# Tuning an antibody against a PPOX class oxidoreductase

The target is a PPOX class F420-dependent oxidoreductase from Microbacteriaceae.

Target sequence: MAETDAKIVAAGAAIILQTQKRDGSWVATPVTPTLTGERILLLTAANSGKAKRIRNFPGVKVAAGTNSGKTTGPERLATARRLEGPDAEAGLSLIRKKHPVVFGVIIRMRYKITKLEPAVFELSDIRAAA

The binder is an antibody Fv, starting from: VH: QVQLQQSGAELVRAGSSVKMSCKASGYTFTNYEMNWVKQRPGQGLEWIGYIRPGNGRTSYNEKFKGKTTLTVDRSSSTAYMQLRSLTSEDAAVYFCARNLNTDTSNLHYAFGSWGQGTTLTVSS VL: DIQMTQTTSSLSASLGDRVTISCRASQDIIKFVNWYQQKPDGTVKLLIYYNKYLHSGVPSRFSGSGSGTDYSLTISNLEHEDIATYFCQQGLDLPYTFGGGTKLEIK

Predicted structure:
């Protein structure tokens, strides 16, 4: 049985997520994936550059990588979509269940203290690049 | 307006097979998982499985593997469930139910729209 | 598999009453609980999803609450149309599972 594109992309410590700027150039950032079943969920601040870029250009590039930003696996195309309302709350609960210390305590507390709004994204339509 | 119209009641002999249908309208058929749920008389609800009409992928409750086959016809926006080797334990009402959220969106945890049910009676 | 238990199989109440229907999960389901109404004619409708959110068109006299393993559905100001069987369902893990149901009757 072939490994799914979701498992391939989430194989490292991080996903190297490339989000597109209006001028067509790409910004690469490492993000922590939460793989639950066939879903990949990401947590970032709602006011982050990547969150703003996804709102404008939901087509993204993703690859397995390190927390320092090094790509370690094949690049895939995907669509990133911000979860809203009840779905965002449910997604956040899943991320915190999977990462109870980092996202359940540390990042949660940091977001409260700095008054950052969490943004939960789901990656879909993960596929090989042409 | 989302509608799930299920096929009519079935009376079928033990040992044979039956195939029932669920015709969807009022939404993009290929964007939502279609679930099937069994209810025996005086009993609760059991989830059978789902099918993703966009790619044909299925997930079955282990209890119903080997008993059921889920398929779709995308051109007619219709989902099908086939039950094989019928016994008295298969006599029930069967519902189709669409996920609340799209399968390209995110979390697929609630059943937002339900068909009216198809009653299956099994004769000996 | 996650077991969902509704220990009360039937309930009688008067018009205008407030009733609470309980549901217990065999493990922490982190509020991944949904509630359904099945009318006497057999039709099924979603009432509440993700513990507390009302589905479109559901009267606000229905509410859901709970955490961990213990969840409940509350119906305030009971009306004749609320005669039905109510099911909880966990949406956290496959296979999705339902409680055994609580039949509500008006005395």
């Amino acid at each position: 049985m072939a490994e799914t594109d979701a498992k391939i992309v989430a194989a490292g410590a991080a996903i190297i997520l490339q989000t597109q700027k209006r001028d067509g150039s790409w910004v690469a950032t490492p993000v922590t994936p939460t793989l639950t079943g066939e879903r990949i969920l990401l947590l970032t601040a709602a006011n982050s550059g990547k969150a703003k870029r996804i709102r404008n250009f939901p087509g993204v590039k993703v690859a397995a990588g390190t927390n320092s930003g090094k790509t370690t696996g094949p690049e895939r195309l995907a669509t990133a979509r911000r979860l809203e309302g009840p779905d965002a709350e449910a997604g956040l609960s899943l991320i915190r269940k999977k990462h109870p210390v980092v996202f359940g305590v540390i990042i949660r507390m940091r977001y409260k203290i700095t008054k950052l709004e969490p943004a939960v994204f789901e990656l879909s339509d993960i596929r090989a690049a042409a | 307006q989302v509608q799930l119209q299920q096929s009519g009641a079935e009376l079928v002999r033990a040992g044979s097979s039956v195939k029932m249908s669920c015709k969807a309208s009022g939404y993009t058929f290929t964007n939502y998982e279609m679930n099937w749920v069994k209810q025996r008389p005086g009993q609760g609800l059991e989830w059978i499985g789902y099918i993703r009409p966009g790619n044909g992928r299925t997930s079955y409750n282990e209890k119903f593997k080997g008993k059921t086959t889920l398929t779709v016809d995308r051109s007619s926006s219709t989902a099908y469930m086939q039950l094989r080797s019928l016994t008295s334990e298969d006599a029930a009402v069967y519902f189709c139910a669409r996920n609340l959220n799209t399968d390209t969106s995110n979390l697929h945890y609630a059943f937002g729209s339900w068909g009216q049910g198809t009653t299956l009676t099994v004769s000996s | 598999d996650i077991q969902m238990t509704q220990t009360t199989s039937s309930l009688s109440a008067s018009l205008g009453d407030r009733v609470t229907i309980s549901c217990r999960a065999s493990q922490d389901i982190i509020k991944f609980v949904n509630w359904y109404q099945q009318k006497p004619d057999g039709t099924v409708k979603l009432l509440i999803y993700y513990n507390k959110y009302l589905h479109s068109g559901v009267p606000s006299r229905f509410s859901g609450s709970g955490s961990g393993t213990d969840y409940s559905l509350t119906i305030s100001n009971l009306e004749h149309e609320d005669i039905a069987t109510y099911f909880c369902q966990q949406g956290l893990d496959l296979p999705y599972t339902f409680g055994g149901g609580t039949k509500l009757e008006i005395k």

The site centers on a helical stretch of the target, where nonpolar P86, A90 and L94 sit among polar D87, E89, S93 and K97. Nearby strands and loops add E38, R39, L41, R81 and L83.

Binder residues are marked VH or VL and numbered sequentially along each chain. All structures and binding effects described here come from computational prediction, not from experiments.

## Round 1: VH Y109N

VH Y109, in CDR-H3, has no stable contact with the target. Would asparagine be preferred here?

Result: Yes, it is predicted to bind better, and it is carried forward. Asparagine makes no stable contact either, so direct contacts don't explain the gain.

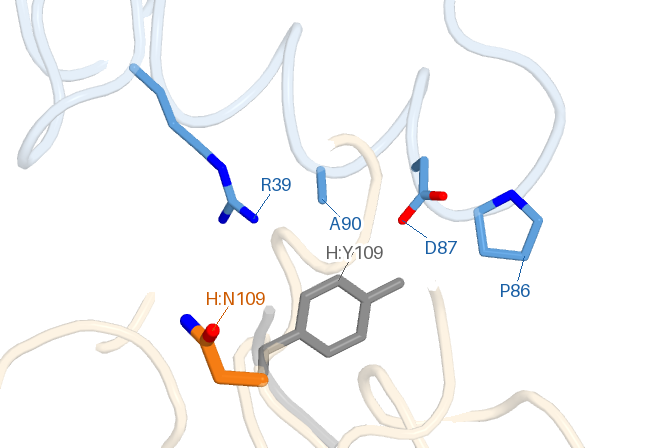
VH Y109N near target R39, P86, D87 and A90, with the old side chain gray, the new one orange and target residues blue. Throughout, dashed lines are the polar contacts of just the one model drawn; only those that persist from model to model count as bonds in the text.

## Round 2: VH T104S

VH T104, in CDR-H3, forms a backbone hydrogen bond with target R81. What happens to binding with serine?

Result: Predicted binding is roughly unchanged, so threonine stays. The backbone bond survives, suggesting that threonine's extra methyl group matters little.

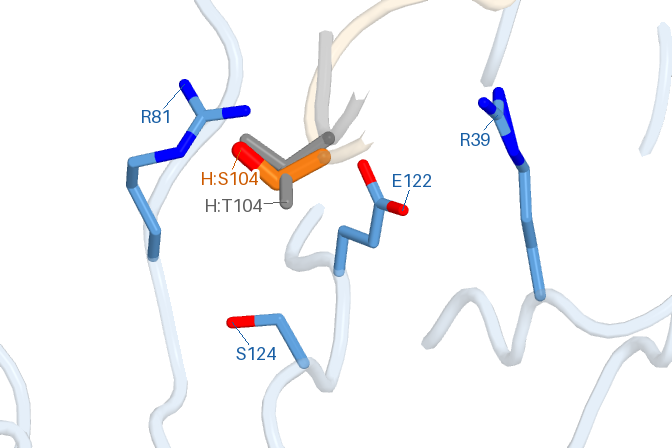
VH T104S with target R39, R81, E122 and S124.

## Round 3: VL Y50W

VL Y50, in CDR-L2, rests against target E89 and A90 and hydrogen-bonds to S93. Is tryptophan tolerated without loss of affinity?

Result: No, predicted affinity falls. Tryptophan still meets E89 and A90 but drops the S93 bond, while VH T104 picks up contact with target S124. The larger double ring may fit this spot less well.

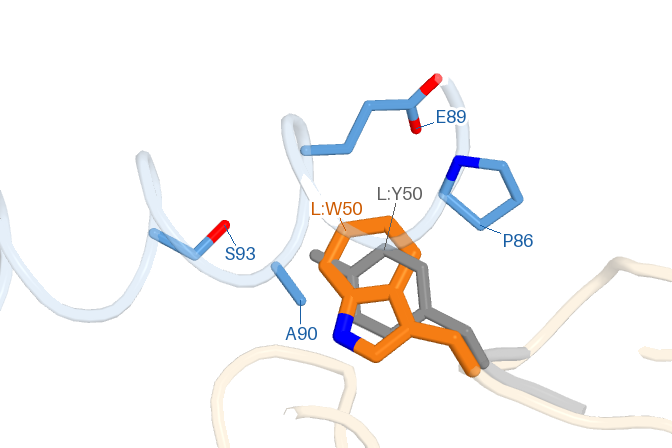
VL Y50W with target P86, E89, A90 and S93.

## Round 4: VH H108I

VH H108, in CDR-H3, hydrogen-bonds to target D87. With isoleucine here, does the antibody bind more or less avidly?

Result: More avidly, the model suggests, and the substitution joins VH Y109N in the best design so far. Isoleucine trades the hydrogen bond for contact with target P86 and A90. A hydrocarbon side chain probably suits that nonpolar patch better.

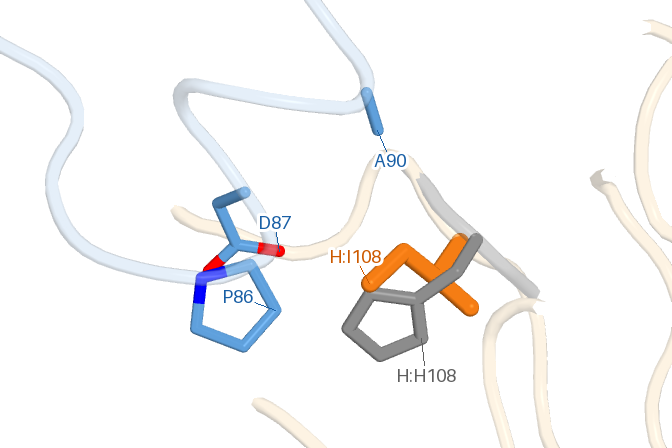
VH H108I with target P86, D87 and A90.

## Round 5: VH R57K

VH R57, in CDR-H2, forms a salt bridge with target E38 in the starting design but now only grazes it. Would lysine make a stronger or weaker candidate?

Result: Neither; the two are predicted to be equivalent, and arginine stays. Lysine restores the salt bridge, but the cost of pulling water away from both charges may cancel the benefit.

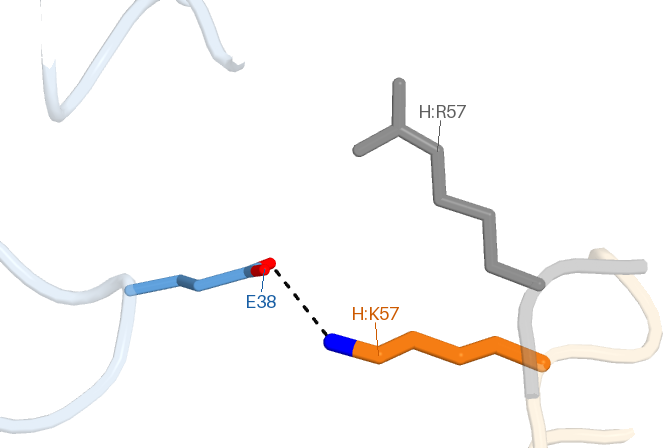
VH R57K with target E38.

## Round 6: VH N55D

VH N55, also in CDR-H2, makes no lasting target contact. Does aspartate sacrifice binding strength?

Result: No, computed strength is preserved, though without a gain asparagine stays. Aspartate also lacks a lasting contact. A close approach between two positive residues, VH R52 and target R39, disappears without evident benefit.

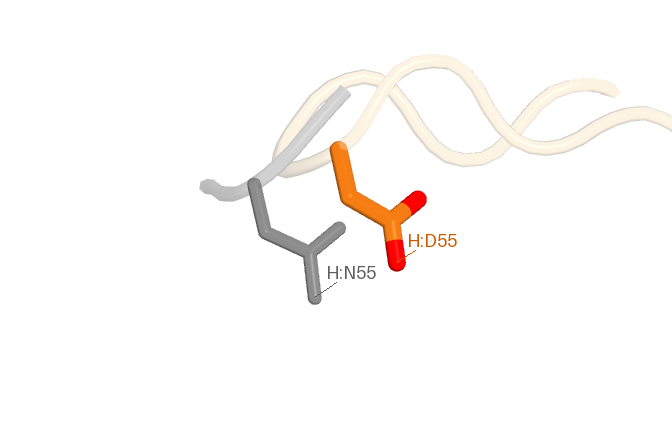
VH N55D, with no target residue close enough to draw.

## Round 7: VL Y53F

VL Y53, in CDR-L2, lies against target P86 and hydrogen-bonds to E89. Would phenylalanine be preferred?

Result: No, the best design so far is predicted to bind better. Phenylalanine touches P86 and E89 but has no hydroxyl to bond with the carboxylate. That loss likely outweighs a new backbone hydrogen bond between VL D28 and target K97.

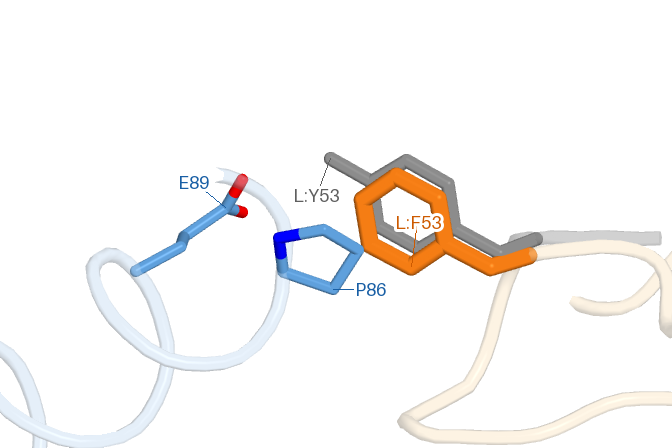
VL Y53F with target P86 and E89.

## Round 8: VH T102P

VH T102, in CDR-H3, does not consistently touch the target. What happens if we go with proline?

Result: Little changes in the modelled binding, and threonine stays. Proline gains no consistent contact, and the loop appears to accept its stiffer backbone.

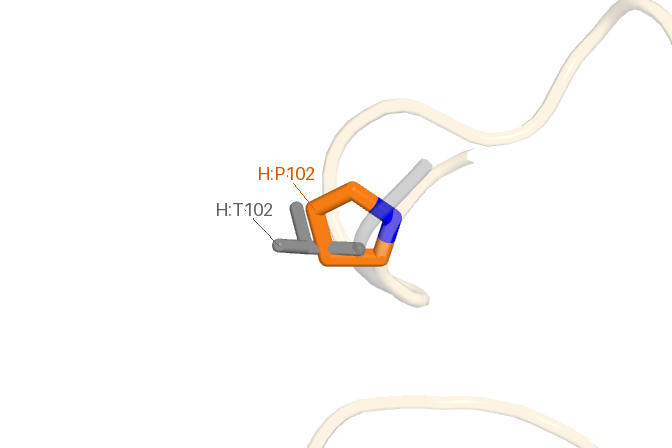
VH T102P, with no target residue near enough to show.

## Round 9: VL Y50Q

VL Y50 holds its ring against target E89 and A90 while bonding to S93. Is glutamine tolerated without loss of affinity?

Result: No, affinity is predicted to drop. Glutamine merely brushes A90, probably because a flexible polar chain cannot replace a flat ring. Target R39 also loses both its backbone hydrogen bond with VH D103 and its close approach to VH R52.

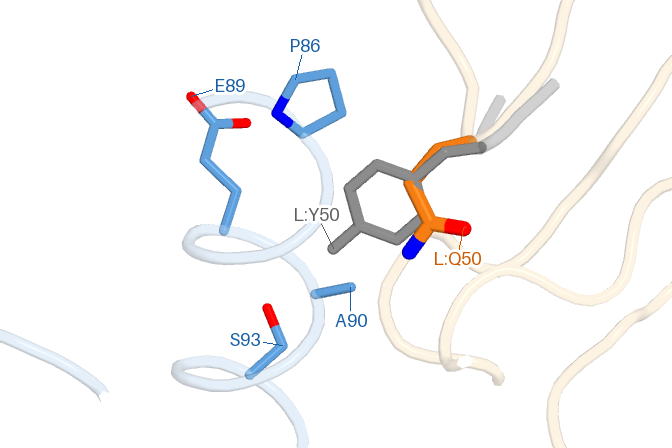
VL Y50Q with target P86, E89, A90 and S93.

## Round 10: VH T104S

With VH I108 now in place, VH T104 still makes its backbone bond to target R81. Does serine make this version bind more or less avidly?

Result: Apparently neither; predicted binding holds level, and threonine stays. The bond again persists, as expected if it does not depend on the side chain.

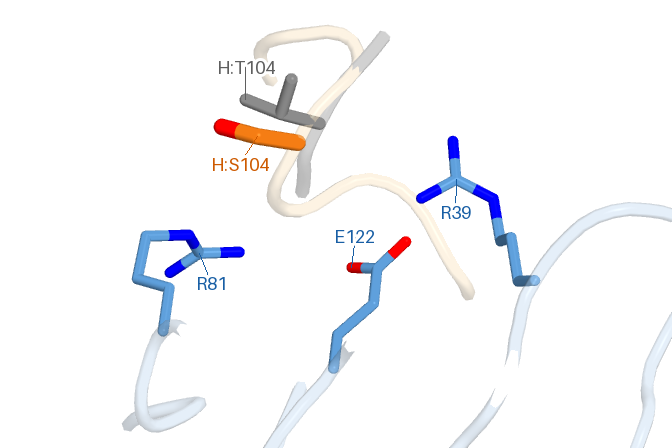
VH T104S with target R39, R81 and E122.

## Round 11: VL F32V

VL F32, in CDR-L1, covers target A90 and L94. Would valine make a stronger or weaker candidate?

Result: Weaker, according to the prediction. Valine hardly reaches A90 and seems too short for this hydrophobic patch. VL Y50 loses its bond to target S93 and gains contact with P86. New hydrogen bonds from VH S105 and the VH L107 backbone to target D87 do not make up the difference.

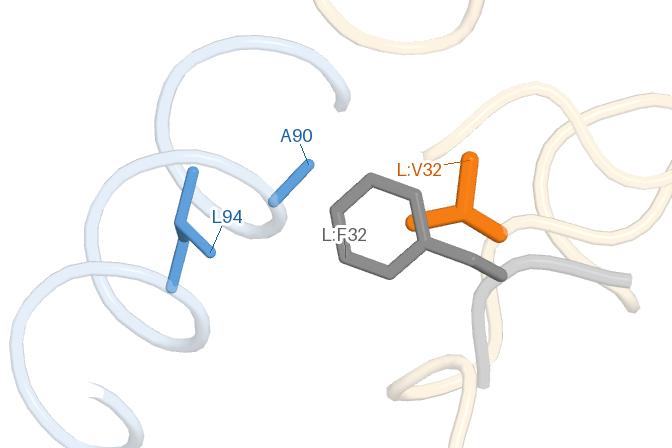
VL F32V with target A90 and L94.

## Round 12: VL Y53L

VL Y53 combines contact with target P86 and a hydrogen bond to E89. Does leucine sacrifice binding strength?

Result: Yes, computed strength falls. Leucine keeps the P86 contact but cannot bond to E89, and framework residue VL Y49 loses touch with P86. Contacts gained elsewhere with target A90 and K97 don't compensate. As with phenylalanine, the missing hydroxyl is the likely cause.

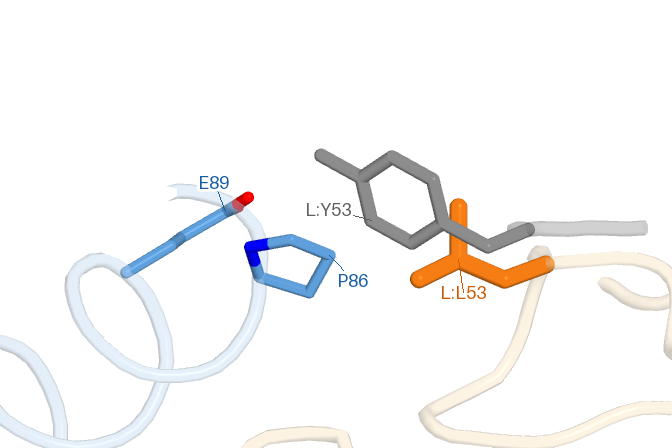
VL Y53L with target P86 and E89.

## Round 13: VL Y50F

VL Y50 offers a ring to target E89 and A90 and a hydroxyl to S93. Would phenylalanine be preferred?

Result: No; neither is predicted to bind better, so tyrosine stays. Phenylalanine keeps both ring contacts without the S93 bond, suggesting that the ring matters more than the hydroxyl here.

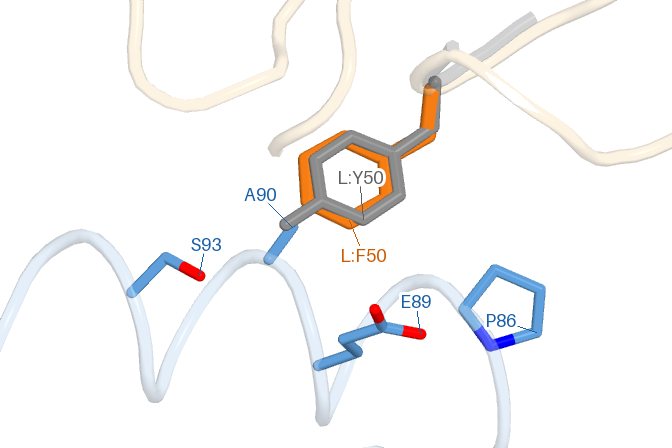
VL Y50F with target P86, E89, A90 and S93.

## Round 14: VL F32L

VL F32 sits against target A90 and L94. What happens to binding with leucine, which is longer than valine?

Result: Predicted binding gets weaker. Leucine only skims both residues. Again VL Y50 loses its bond to target S93, and VH S105 gains one to D87. Hydrophobicity alone seems insufficient without the ring's reach and broad face.

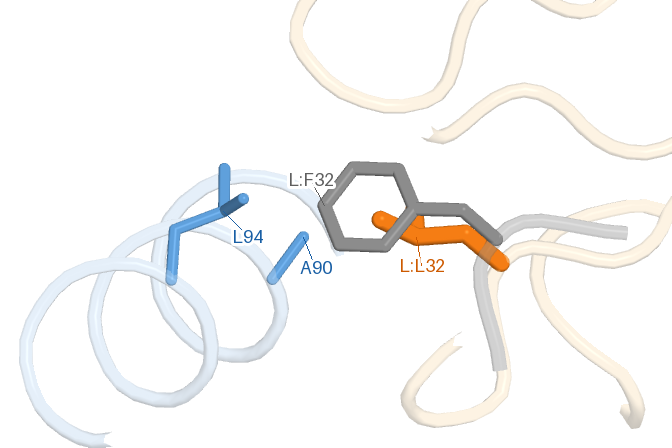
VL F32L with target A90 and L94.

## Round 15: VL Y50I

VL Y50 engages target E89, A90 and S93. Is isoleucine tolerated without loss of affinity?

Result: No, the predicted loss is large. Isoleucine keeps only a glancing contact with E89. Although VL Y53 now leans on E89, VH D103 loses its backbone bond to target R39. A side chain that branches near the backbone probably cannot lie along the helix as a ring does.

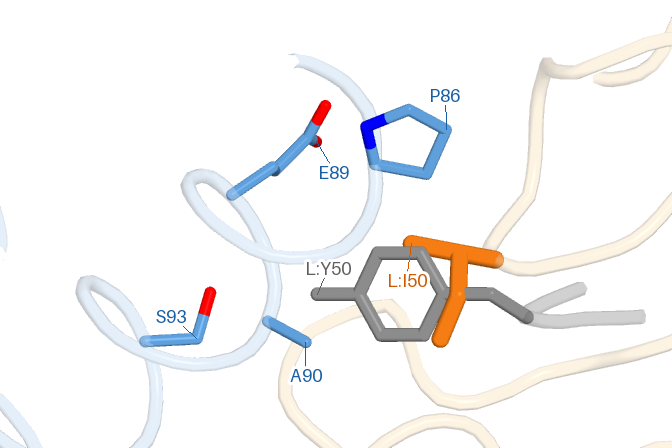
VL Y50I with target P86, E89, A90 and S93.

## Round 16: VH I108Y

VH I108 nestles against target P86 and A90. With tyrosine here, does the antibody bind more or less avidly?

Result: Less avidly, the model suggests, so isoleucine stays. Tyrosine keeps both contacts, adds target D87, and hydrogen-bonds to its side chain and backbone. Among other shifts, VL Y49 loses contact with target P86. The bulky ring may crowd its neighbors, and, as with histidine, bonding to D87 seems worth less than a compact nonpolar fit.

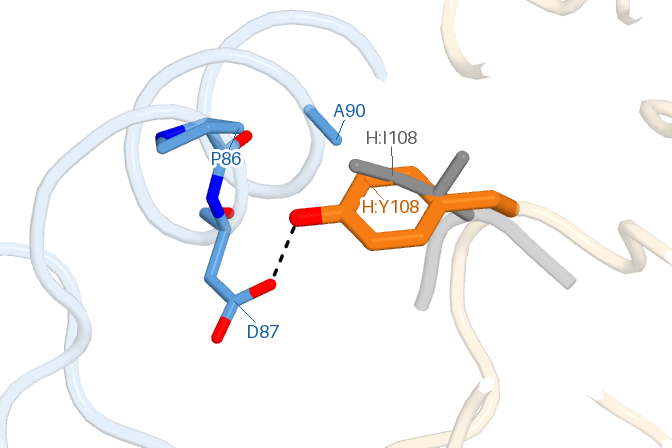
VH I108Y with target P86, D87 and A90.

## The final design: VH H108I and VH Y109N

The best design overall is: VH: QVQLQQSGAELVRAGSSVKMSCKASGYTFTNYEMNWVKQRPGQGLEWIGYIRPGNGRTSYNEKFKGKTTLTVDRSSSTAYMQLRSLTSEDAAVYFCARNLNTDTSNLINAFGSWGQGTTLTVSS VL: DIQMTQTTSSLSASLGDRVTISCRASQDIIKFVNWYQQKPDGTVKLLIYYNKYLHSGVPSRFSGSGSGTDYSLTISNLEHEDIATYFCQQGLDLPYTFGGGTKLEIK

With these two CDR-H3 substitutions, it is predicted to bind far better than the start, though its modelled interface is only moderately confident.

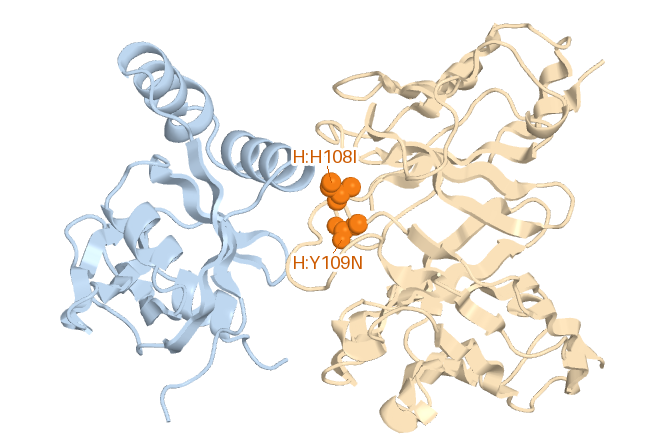
The final complex, with the target pale blue, the binder pale orange and the side chains from VH H108I and VH Y109N as orange spheres.

## What this target wants

The predictions favor aromatic rings along the target helix: phenylalanine at VL 32 over A90 and L94, tyrosine or phenylalanine at VL 50 against E89 and A90, and tyrosine at VL 53, whose hydroxyl reaches E89. VL I30 and VL Y49 also touch this helix but are untested.

In CDR-H3, the predictions favor isoleucine at VH 108 against target P86 and A90, and asparagine over tyrosine at VH 109 for reasons that remain unclear. The loop also places VH L107 against target L41 and L83 and makes backbone hydrogen bonds to R39 and R81. The substitutions tried at VH 55, 57, 102 and 104 look neutral.

The predictions argue against smaller aliphatic residues in place of the VL rings, tryptophan or glutamine at VL 50, removing the VL 53 hydroxyl, and polar rings at VH 108, even when they add hydrogen bonds.